User: The target is a phage tail assembly chaperone from Eubacteriales, possibly a single domain of it: MDFQEFMLGNALPVENRKVTVSKRFVKDGKAIPWEIRAITNDEDETLRKNFMRRVPAPGKAGKRGQYVQDFDGPGYMSALCAACVVYPNLNDAALQDSYKVKDAEALLRAMLTPGELGDLAAEVQEHCGFDVSMADKVEEAKN

The starting design is an 81-residue minibinder: GRREREGESEREREKREKRLRVLRELRDHHRKNRSYYRNLFLQYLRRNGPGSLNSSDAQMFAGILRKISKRYRRLVAELFS

Predicted complex (target, then binder):
Amino acid sequence: MDFQEFMLGNALPVENRKVTVSKRFVKDGKAIPWEIRAITNDEDETLRKNFMRRVPAPGKAGKRGQYVQDFDGPGYMSALCAACVVYPNLNDAALQDSYKVKDAEALLRAMLTPGELGDLAAEVQEHCGFDVSMADKVEEAKN
Amino acid sequence: GRREREGESEREREKREKRLRVLRELRDHHRKNRSYYRNLFLQYLRRNGPGSLNSSDAQMFAGILRKISKRYRRLVAELFS
């Protein structure tokens, strides 16, 4: 078989990434890094479908009962982040209880300021490969 | 050094030209990436009205745009370090 390196289980996994999301969660005086995973294309596609909504069309068409598809970008971004965070465990019941929330996305929004959540979203987007891998190209060119 | 100013080897020229190509790619990538999130942000504002600029969702988008710009500037600096 001429393509063994491409077979499931033989390819190198996308490693988790440690990121500094917030300075407000400390241990021994140091900010605790968060850890994020990459999602698969299938996971992302399924997730995006949950944030497509039918809403009334703008203007006169909407007053006539017509609908268009609308994408809930903020909802998708926070849900993507919640799916990708592996540490801290956002599904931990004790952690959720301490913030008086019942799911991982609500916990994430309760733990982080909007700016911190935006910083996390940018790291998740990069790690999941939504950006072109420009860092690798830069490293290659500077050597 | 001063001696390096007198001439540029073919390898040094090729390295510089490669860096300039990567800079153009980085600039194009940044423009497209910023435009994507800027358009999502404008769509959000259109849907929710200008008062939504103070919302936590608007602040999240502002954070994303700020981080994208910071990452771009860092990569440019590294490319020419």

How does it sit on the target?

Advisor: The binder lays its second and fourth helices against a mostly helical surface. Its Met60 rests on the target's Pro74, Met77 and Leu117, while its Val22, Leu26, Leu75 and Leu79 cover the target's stretch from Met134 to Ala141. Salt bridges include binder Asp57 to target Arg109 and binder Lys67 to target Glu123.

All structures and outcomes here come from computation, with no measured affinity behind them. Substitutions are always in the binder, and their contact partners belong to the target. Each trial is compared with the baseline, the best design so far.

User: What happens in the first trial, with Lys15Trp, Gln59Trp, Arg66Leu and Leu79Tyr together?

Advisor: Originally, Gln59 rests against Pro114 and Leu79 against Val138, while Lys15 grazes Ala141 to Asn143 and Arg66 grazes Gly115. The variant is a far poorer predicted binder, with no reliable placement on the target. Three new aromatic side chains may crowd the interface, but no single substitution can be blamed.

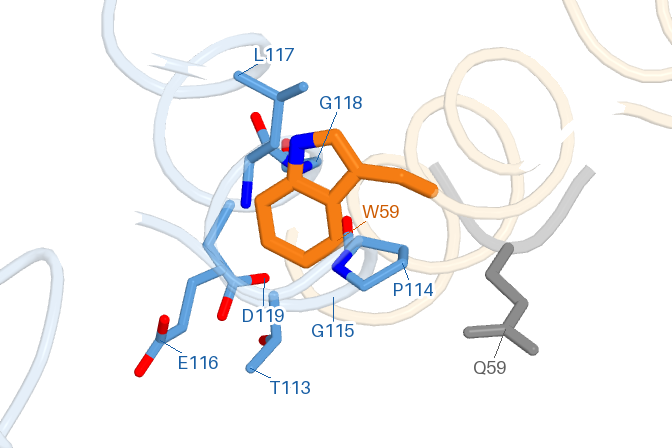
Gln59Trp, overlaid on the earlier design's pose, near target Pro114 and Gly115, with the old side chain gray, the new one orange and target residues blue. Throughout, dashed lines are the polar contacts of just the one model drawn; the description keeps to bonds found in a majority of the models.

User: What about Lys18Arg?

Advisor: Lys18, in the second helix, lies against Ala141. With arginine, the design is an about equally good predicted binder. Arg18 hydrogen-bonds to the backbone of Asn143, apparently an even trade between two long, positive side chains. The baseline stays.

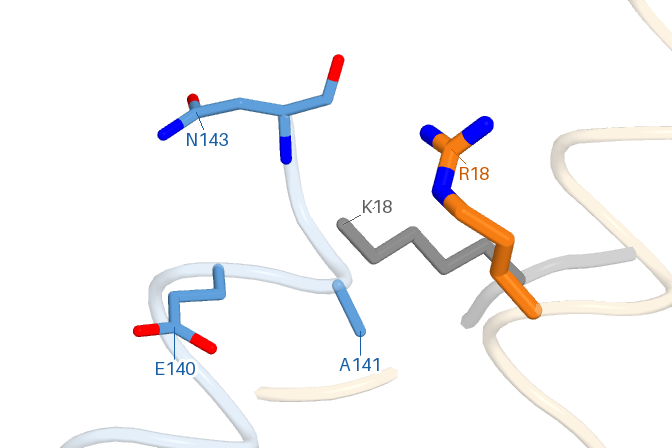
Lys18Arg beside target Glu140, Ala141 and Asn143.

User: And Val22Arg, one turn along?

Advisor: Val22 nestles among Lys137, Val138 and Ala141. Arginine here makes a far poorer predicted binder, for which no dependable complex emerges. A site that fits a compact hydrophobic residue probably lacks room for it, and its charge would lie near Lys137.

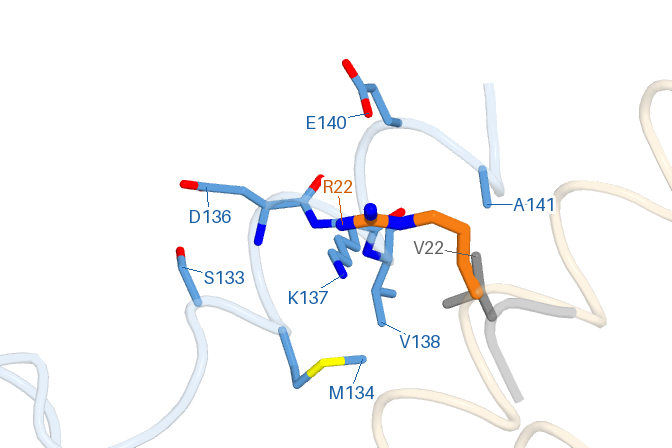
Val22Arg, overlaid on the earlier pose, near target Lys137, Val138 and Ala141.

User: How does Tyr37Leu fare?

Advisor: Tyr37, further along the second helix, touches Met77 and Gln125. The leucine version is a poorer predicted binder. It still meets Gln125 but no longer reaches Met77, so it seems to give up contact and offer nothing in return.

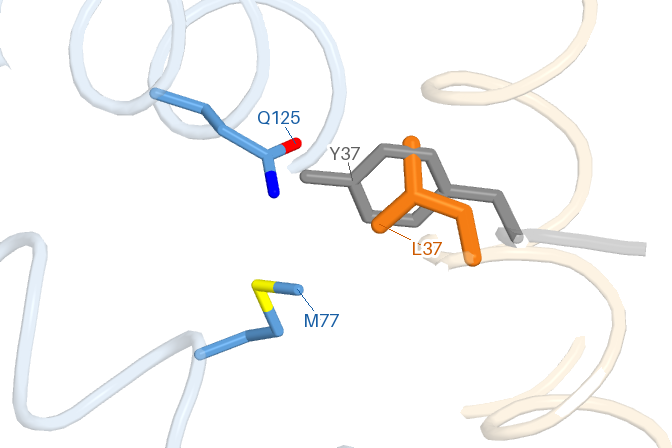
Tyr37Leu with target Met77 and Gln125.

User: And Tyr37Asn?

Advisor: This replaces the same ring lying against Met77 and Gln125. The result is a better predicted binder and becomes the baseline. Asn37 also misses Met77, but it hydrogen-bonds to Gln125. That pairing of amides, impossible for leucine, plausibly more than repays the lost contact.

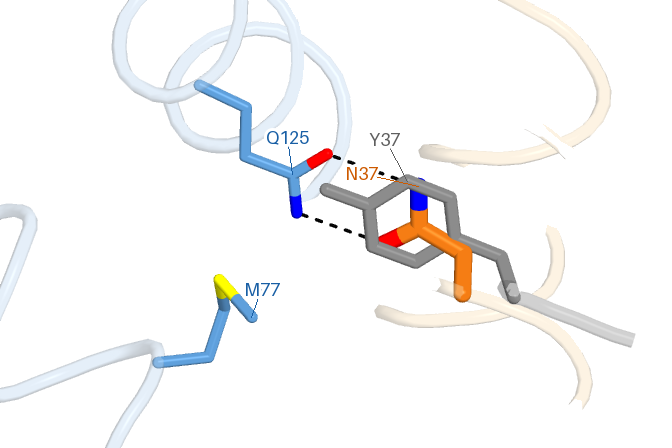
Tyr37Asn with target Met77 and Gln125.

User: What comes of combining Lys15Gly, Ser56Gly, Met60Phe and Glu78Gln?

Advisor: Met60 sits against Pro74, Met77 and Leu117. The others make only light contact: Lys15 with Ala141 to Asn143, Ser56 with Pro114, and Glu78 with Val138 and Lys142. This combination is a far poorer predicted binder, and its position on the target is uncertain. A rigid ring may not fit where methionine bends, and glycines can loosen helices, but the trial cannot separate these effects.

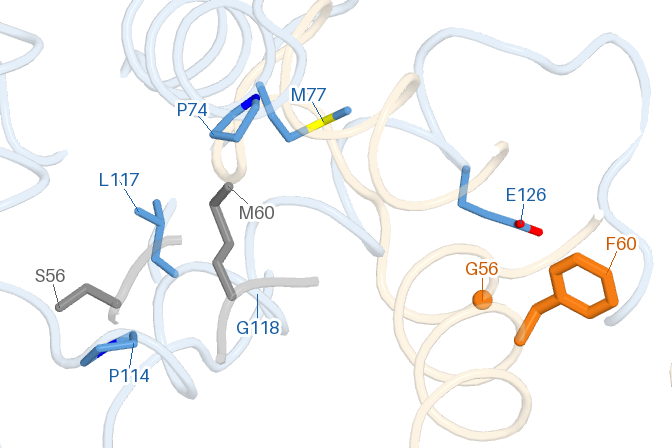
Met60Phe and Ser56Gly, overlaid on the earlier pose, near target Pro74, Met77, Pro114 and Leu117.

User: What about Leu26Ala, Leu40Asn, Asp57Asn and Leu75Asn?

Advisor: Leu26 covers Met134 and Val138, Leu40 meets Phe71 and Gly73, and Leu75 touches Ala135 and Val138. Asp57 lies against Pro74 and pairs with Arg109. Changing all four gives a far poorer predicted binder that finds no convincing pose. Removing hydrophobic cover and a salt bridge at once is the likely cause, though each one's share is unknown.

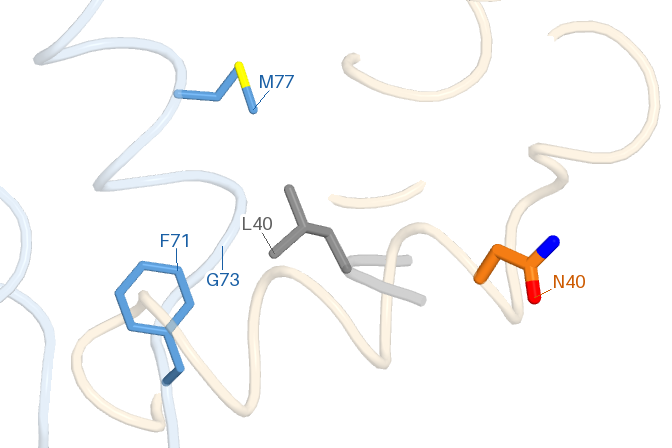
Leu40Asn, overlaid on the earlier pose, near target Phe71, Gly73 and Met77.

User: What does Asn33Leu do?

Advisor: Asn33, in the second helix, has no consistent contact with the target. Leucine there yields a better predicted binder, which is the new baseline. Leu33 leans on Gln125, and the binder's Ile64 now reaches Met77. Leucine probably fills unused space beside the glutamine's carbon chain, and it also favors a helix more than asparagine does.

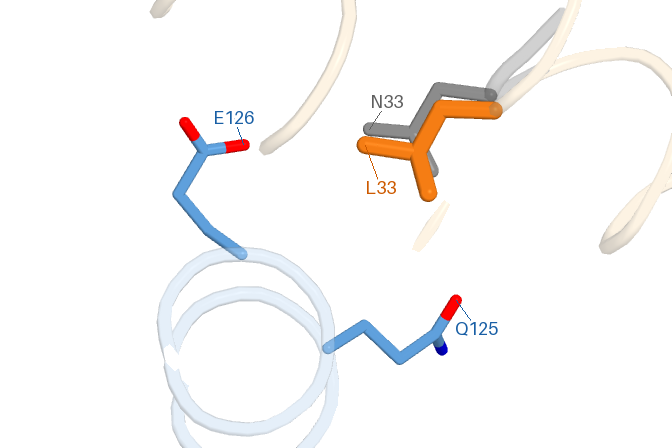
Asn33Leu beside target Gln125 and Glu126.

User: And Lys67Met?

Advisor: Lys67, in the fourth helix, lies along Ala122 and Glu123 and forms a salt bridge with the latter. The methionine variant is a poorer predicted binder. Met67 touches Asp119 and Ala122 but cannot pair with an acid, which likely matters on this negative patch. Elsewhere, binder Tyr36 gains contact with Gln125, and binder Arg19 loses its hydrogen bond to the Lys142 backbone.

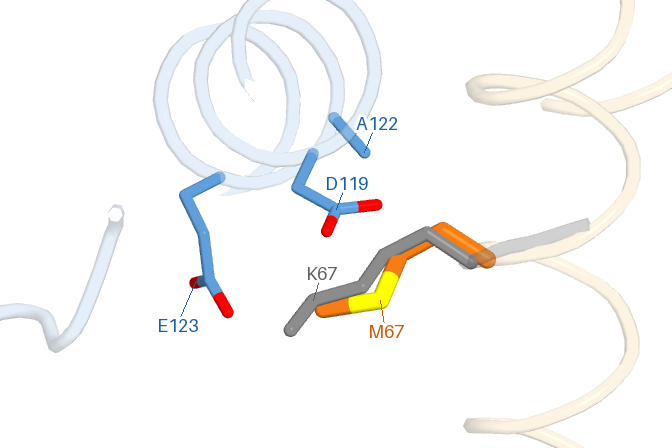
Lys67Met with target Asp119, Ala122 and Glu123.

User: How does Lys18Arg do on this baseline?

Advisor: Here Lys18 rests against Glu140 and Ala141. The variant is neither a better nor a poorer predicted binder to any clear degree. Arg18 only brushes Ala141 and Asn143, and binder Arg71 comes near the like-charged target Arg17. The baseline is kept.

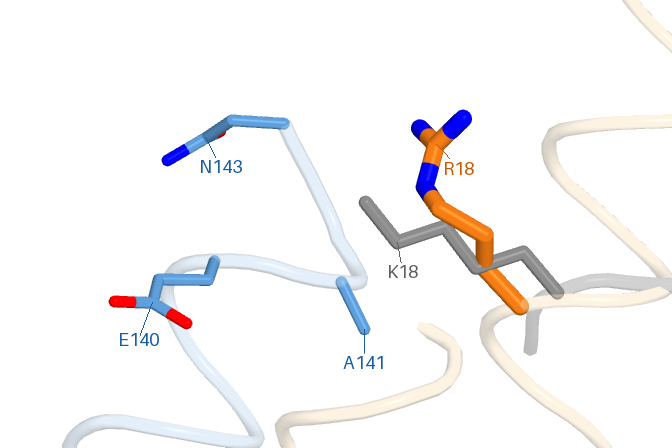
Lys18Arg near target Glu140, Ala141 and Asn143.

User: What about Lys32Arg, Arg47Lys, Gly63Ala and Glu78Asp together?

Advisor: Lys32 has no lasting target contact, and Arg47 lies against Asp70 in a salt bridge. Gly63 skims Gly118 and Asp119, as Glu78 does Val138 and Lys142. This design is a better predicted binder, so all four substitutions enter the baseline.

Arg32 brushes Phe130. Lys47 keeps the Asp70 bridge and hydrogen-bonds to the Phe71 backbone. Ala63 settles against Gly115 and Gly118, whose lack of side chains leaves room for a methyl group. Asp78 touches Val138 and pairs with Lys142, though it also nears the like-charged Glu139. Binder Lys18 gains a hydrogen bond to the Glu140 backbone, while binder Arg19 loses its bond to Lys142. Several small refinements may add up, but none can be credited alone.

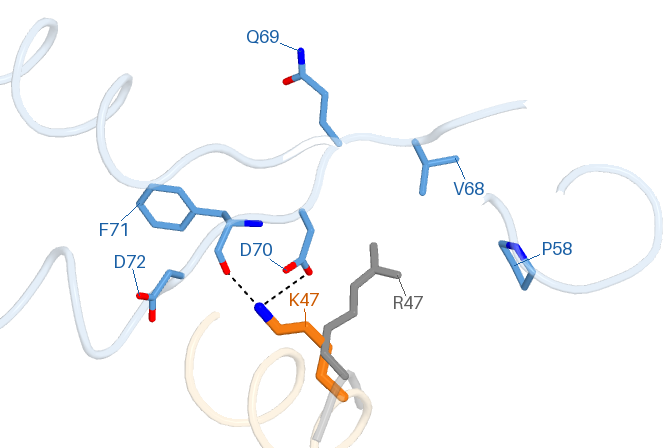
Arg47Lys near target Asp70, Phe71 and Asp72.

User: And Lys18Arg with those in place?

Advisor: Lys18 now hydrogen-bonds to the Glu140 backbone and touches Ala141. Once again, the arginine version is a comparable predicted binder, and lysine stays. Arg18 merely skims Glu140, Ala141 and Asn143, suggesting that little depends on the exact contacts here.

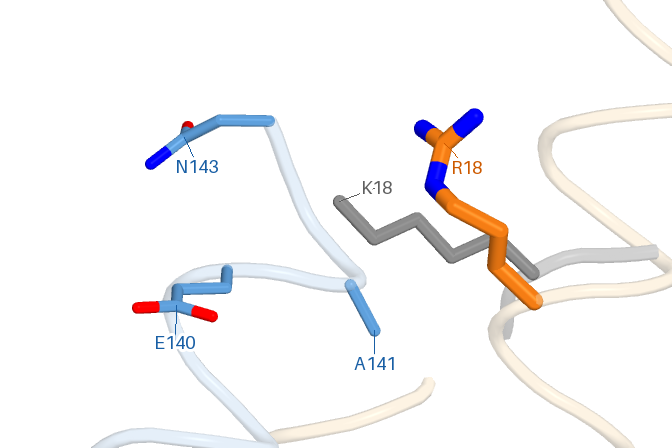
Lys18Arg alongside target Glu140, Ala141 and Asn143.

User: What happens with Asn37Asp?

Advisor: Asn37 holds the hydrogen bond to Gln125. Aspartate makes this a far poorer predicted binder, with no trustworthy pose. Although similar in shape, it cannot donate a hydrogen bond from its side chain, and it brings a negative charge that may be costly to bury near the target's Glu126. Tyrosine, leucine and asparagine all avoid that charge.

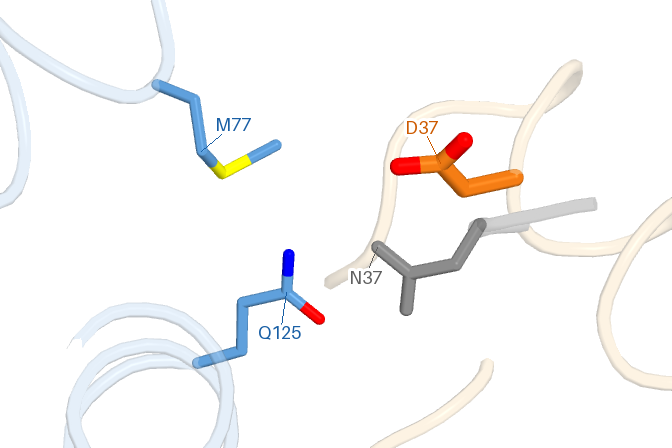
Asn37Asp, overlaid on the earlier pose, near target Met77 and Gln125.

User: And Met60Gln?

Advisor: Met60 spans Pro74, Met77 and Leu117. With glutamine, the design is a far poorer predicted binder. Gln60 retains only Leu117, while binder Gln59 slips off Pro114 and binder Glu25 stops lying against Lys137. The two side chains are similar in length, so the likely problem is a polar amide in a hydrophobic patch.

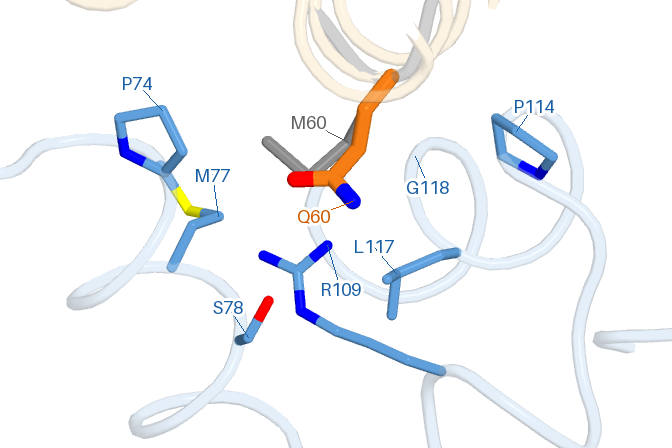
Met60Gln among target Pro74, Met77 and Leu117.

User: How about His29Asn?

Advisor: His29, in the second helix, hydrogen-bonds to Glu126 and lies against it, Phe130 and Met134. The substitution leaves an essentially equivalent predicted binder, and the baseline stands. Asn29 only grazes Phe130 and Met134, and binder Glu25 no longer rests against Lys137. The contacts do not explain why these losses cost so little.

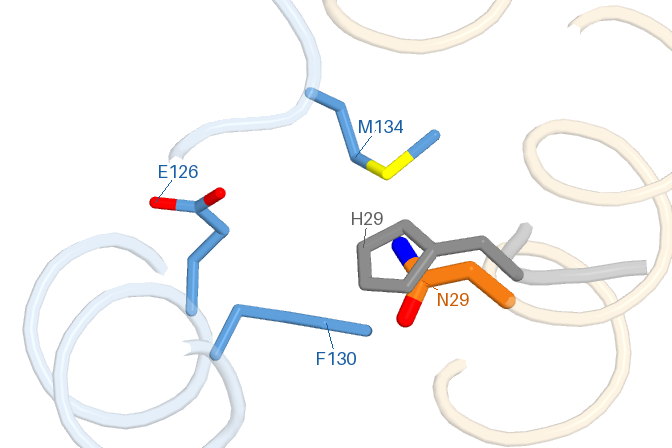
His29Asn with target Glu126, Phe130 and Met134.

User: What does Gln59Asn do?

Advisor: Gln59, in the fourth helix, rests on Pro114. Shortening it produces a poorer predicted binder. Asn59 still touches Pro114, so the local contact offers no explanation. Other contacts shift both ways: binder Lys15 gains a hydrogen bond to the Lys142 backbone, for example, while binder Tyr36 and Lys47 lose theirs to Arg48 and Phe71. Asparagine's weaker preference for helices may contribute.

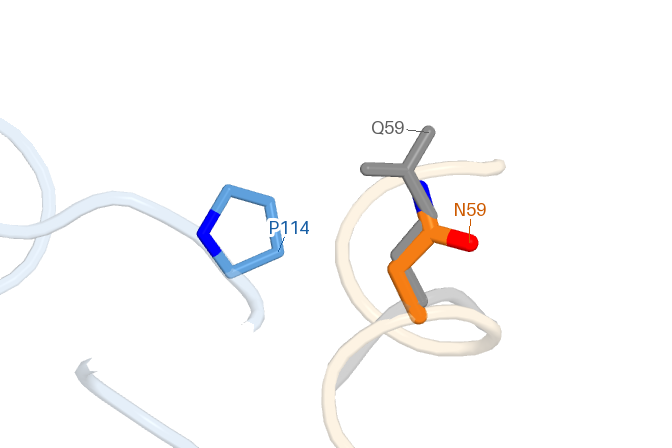
Gln59Asn against target Pro114.

User: And Ser56Ala?

Advisor: Ser56 also lies against Pro114. The alanine variant is about as good a predicted binder as the baseline, which is retained. Ala56 keeps that contact, and binder Lys18 comes to rest against Glu140. The serine hydroxyl appears dispensable.

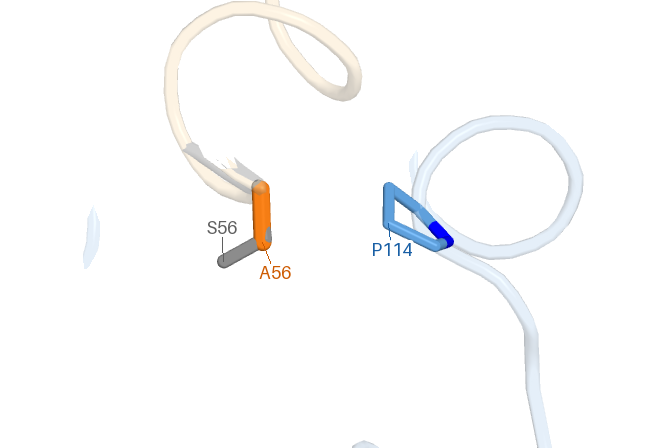
Ser56Ala against target Pro114.

User: Which design is best overall?

Advisor: It is the baseline carrying Lys32Arg, Asn33Leu, Tyr37Asn, Arg47Lys, Gly63Ala and Glu78Asp, a far better predicted binder than the start, with a confidently modelled interface.

Its sequence is: GRREREGESEREREKREKRLRVLRELRDHHRRLRSYNRNLFLQYLRKNGPGSLNSSDAQMFAAILRKISKRYRRLVADLFS

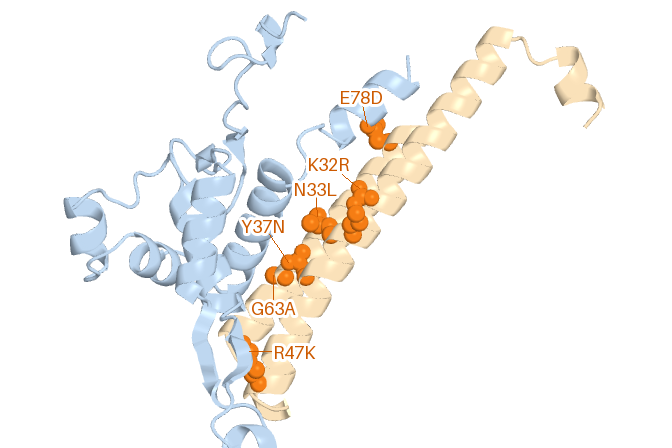
The whole final complex, with the target pale blue, the binder pale orange and side chains that differ from the start as orange spheres.

User: So what does this target want from a binder?

Advisor: The predictions favor hydrophobic cover in two places. Binder Met60, helped by Ile64, covers the target's patch of Pro74, Met77 and Leu117. A compact Val22, with Leu26, Leu75 and Leu79, covers the target helix around Val138, though those leucines are never changed singly.

Around target Gln125, the predictions favor a neutral hydrogen-bonding asparagine at binder position 37 and leucine at 33. They also favor a positive residue at 67, facing Glu123, and glutamine over asparagine at 59. Lys47, Ala63 and Asp78 look well matched to the target's Asp70, glycines and Lys142, but are supported only as a group with Arg32. Positions 18, 29 and 56 tolerate the modest substitutions tried.

The things to avoid, by these predictions, are a long charged side chain at 22, a negative charge at 37, a polar amide at 60, and trading the salt bridge at 67 for hydrophobic contact.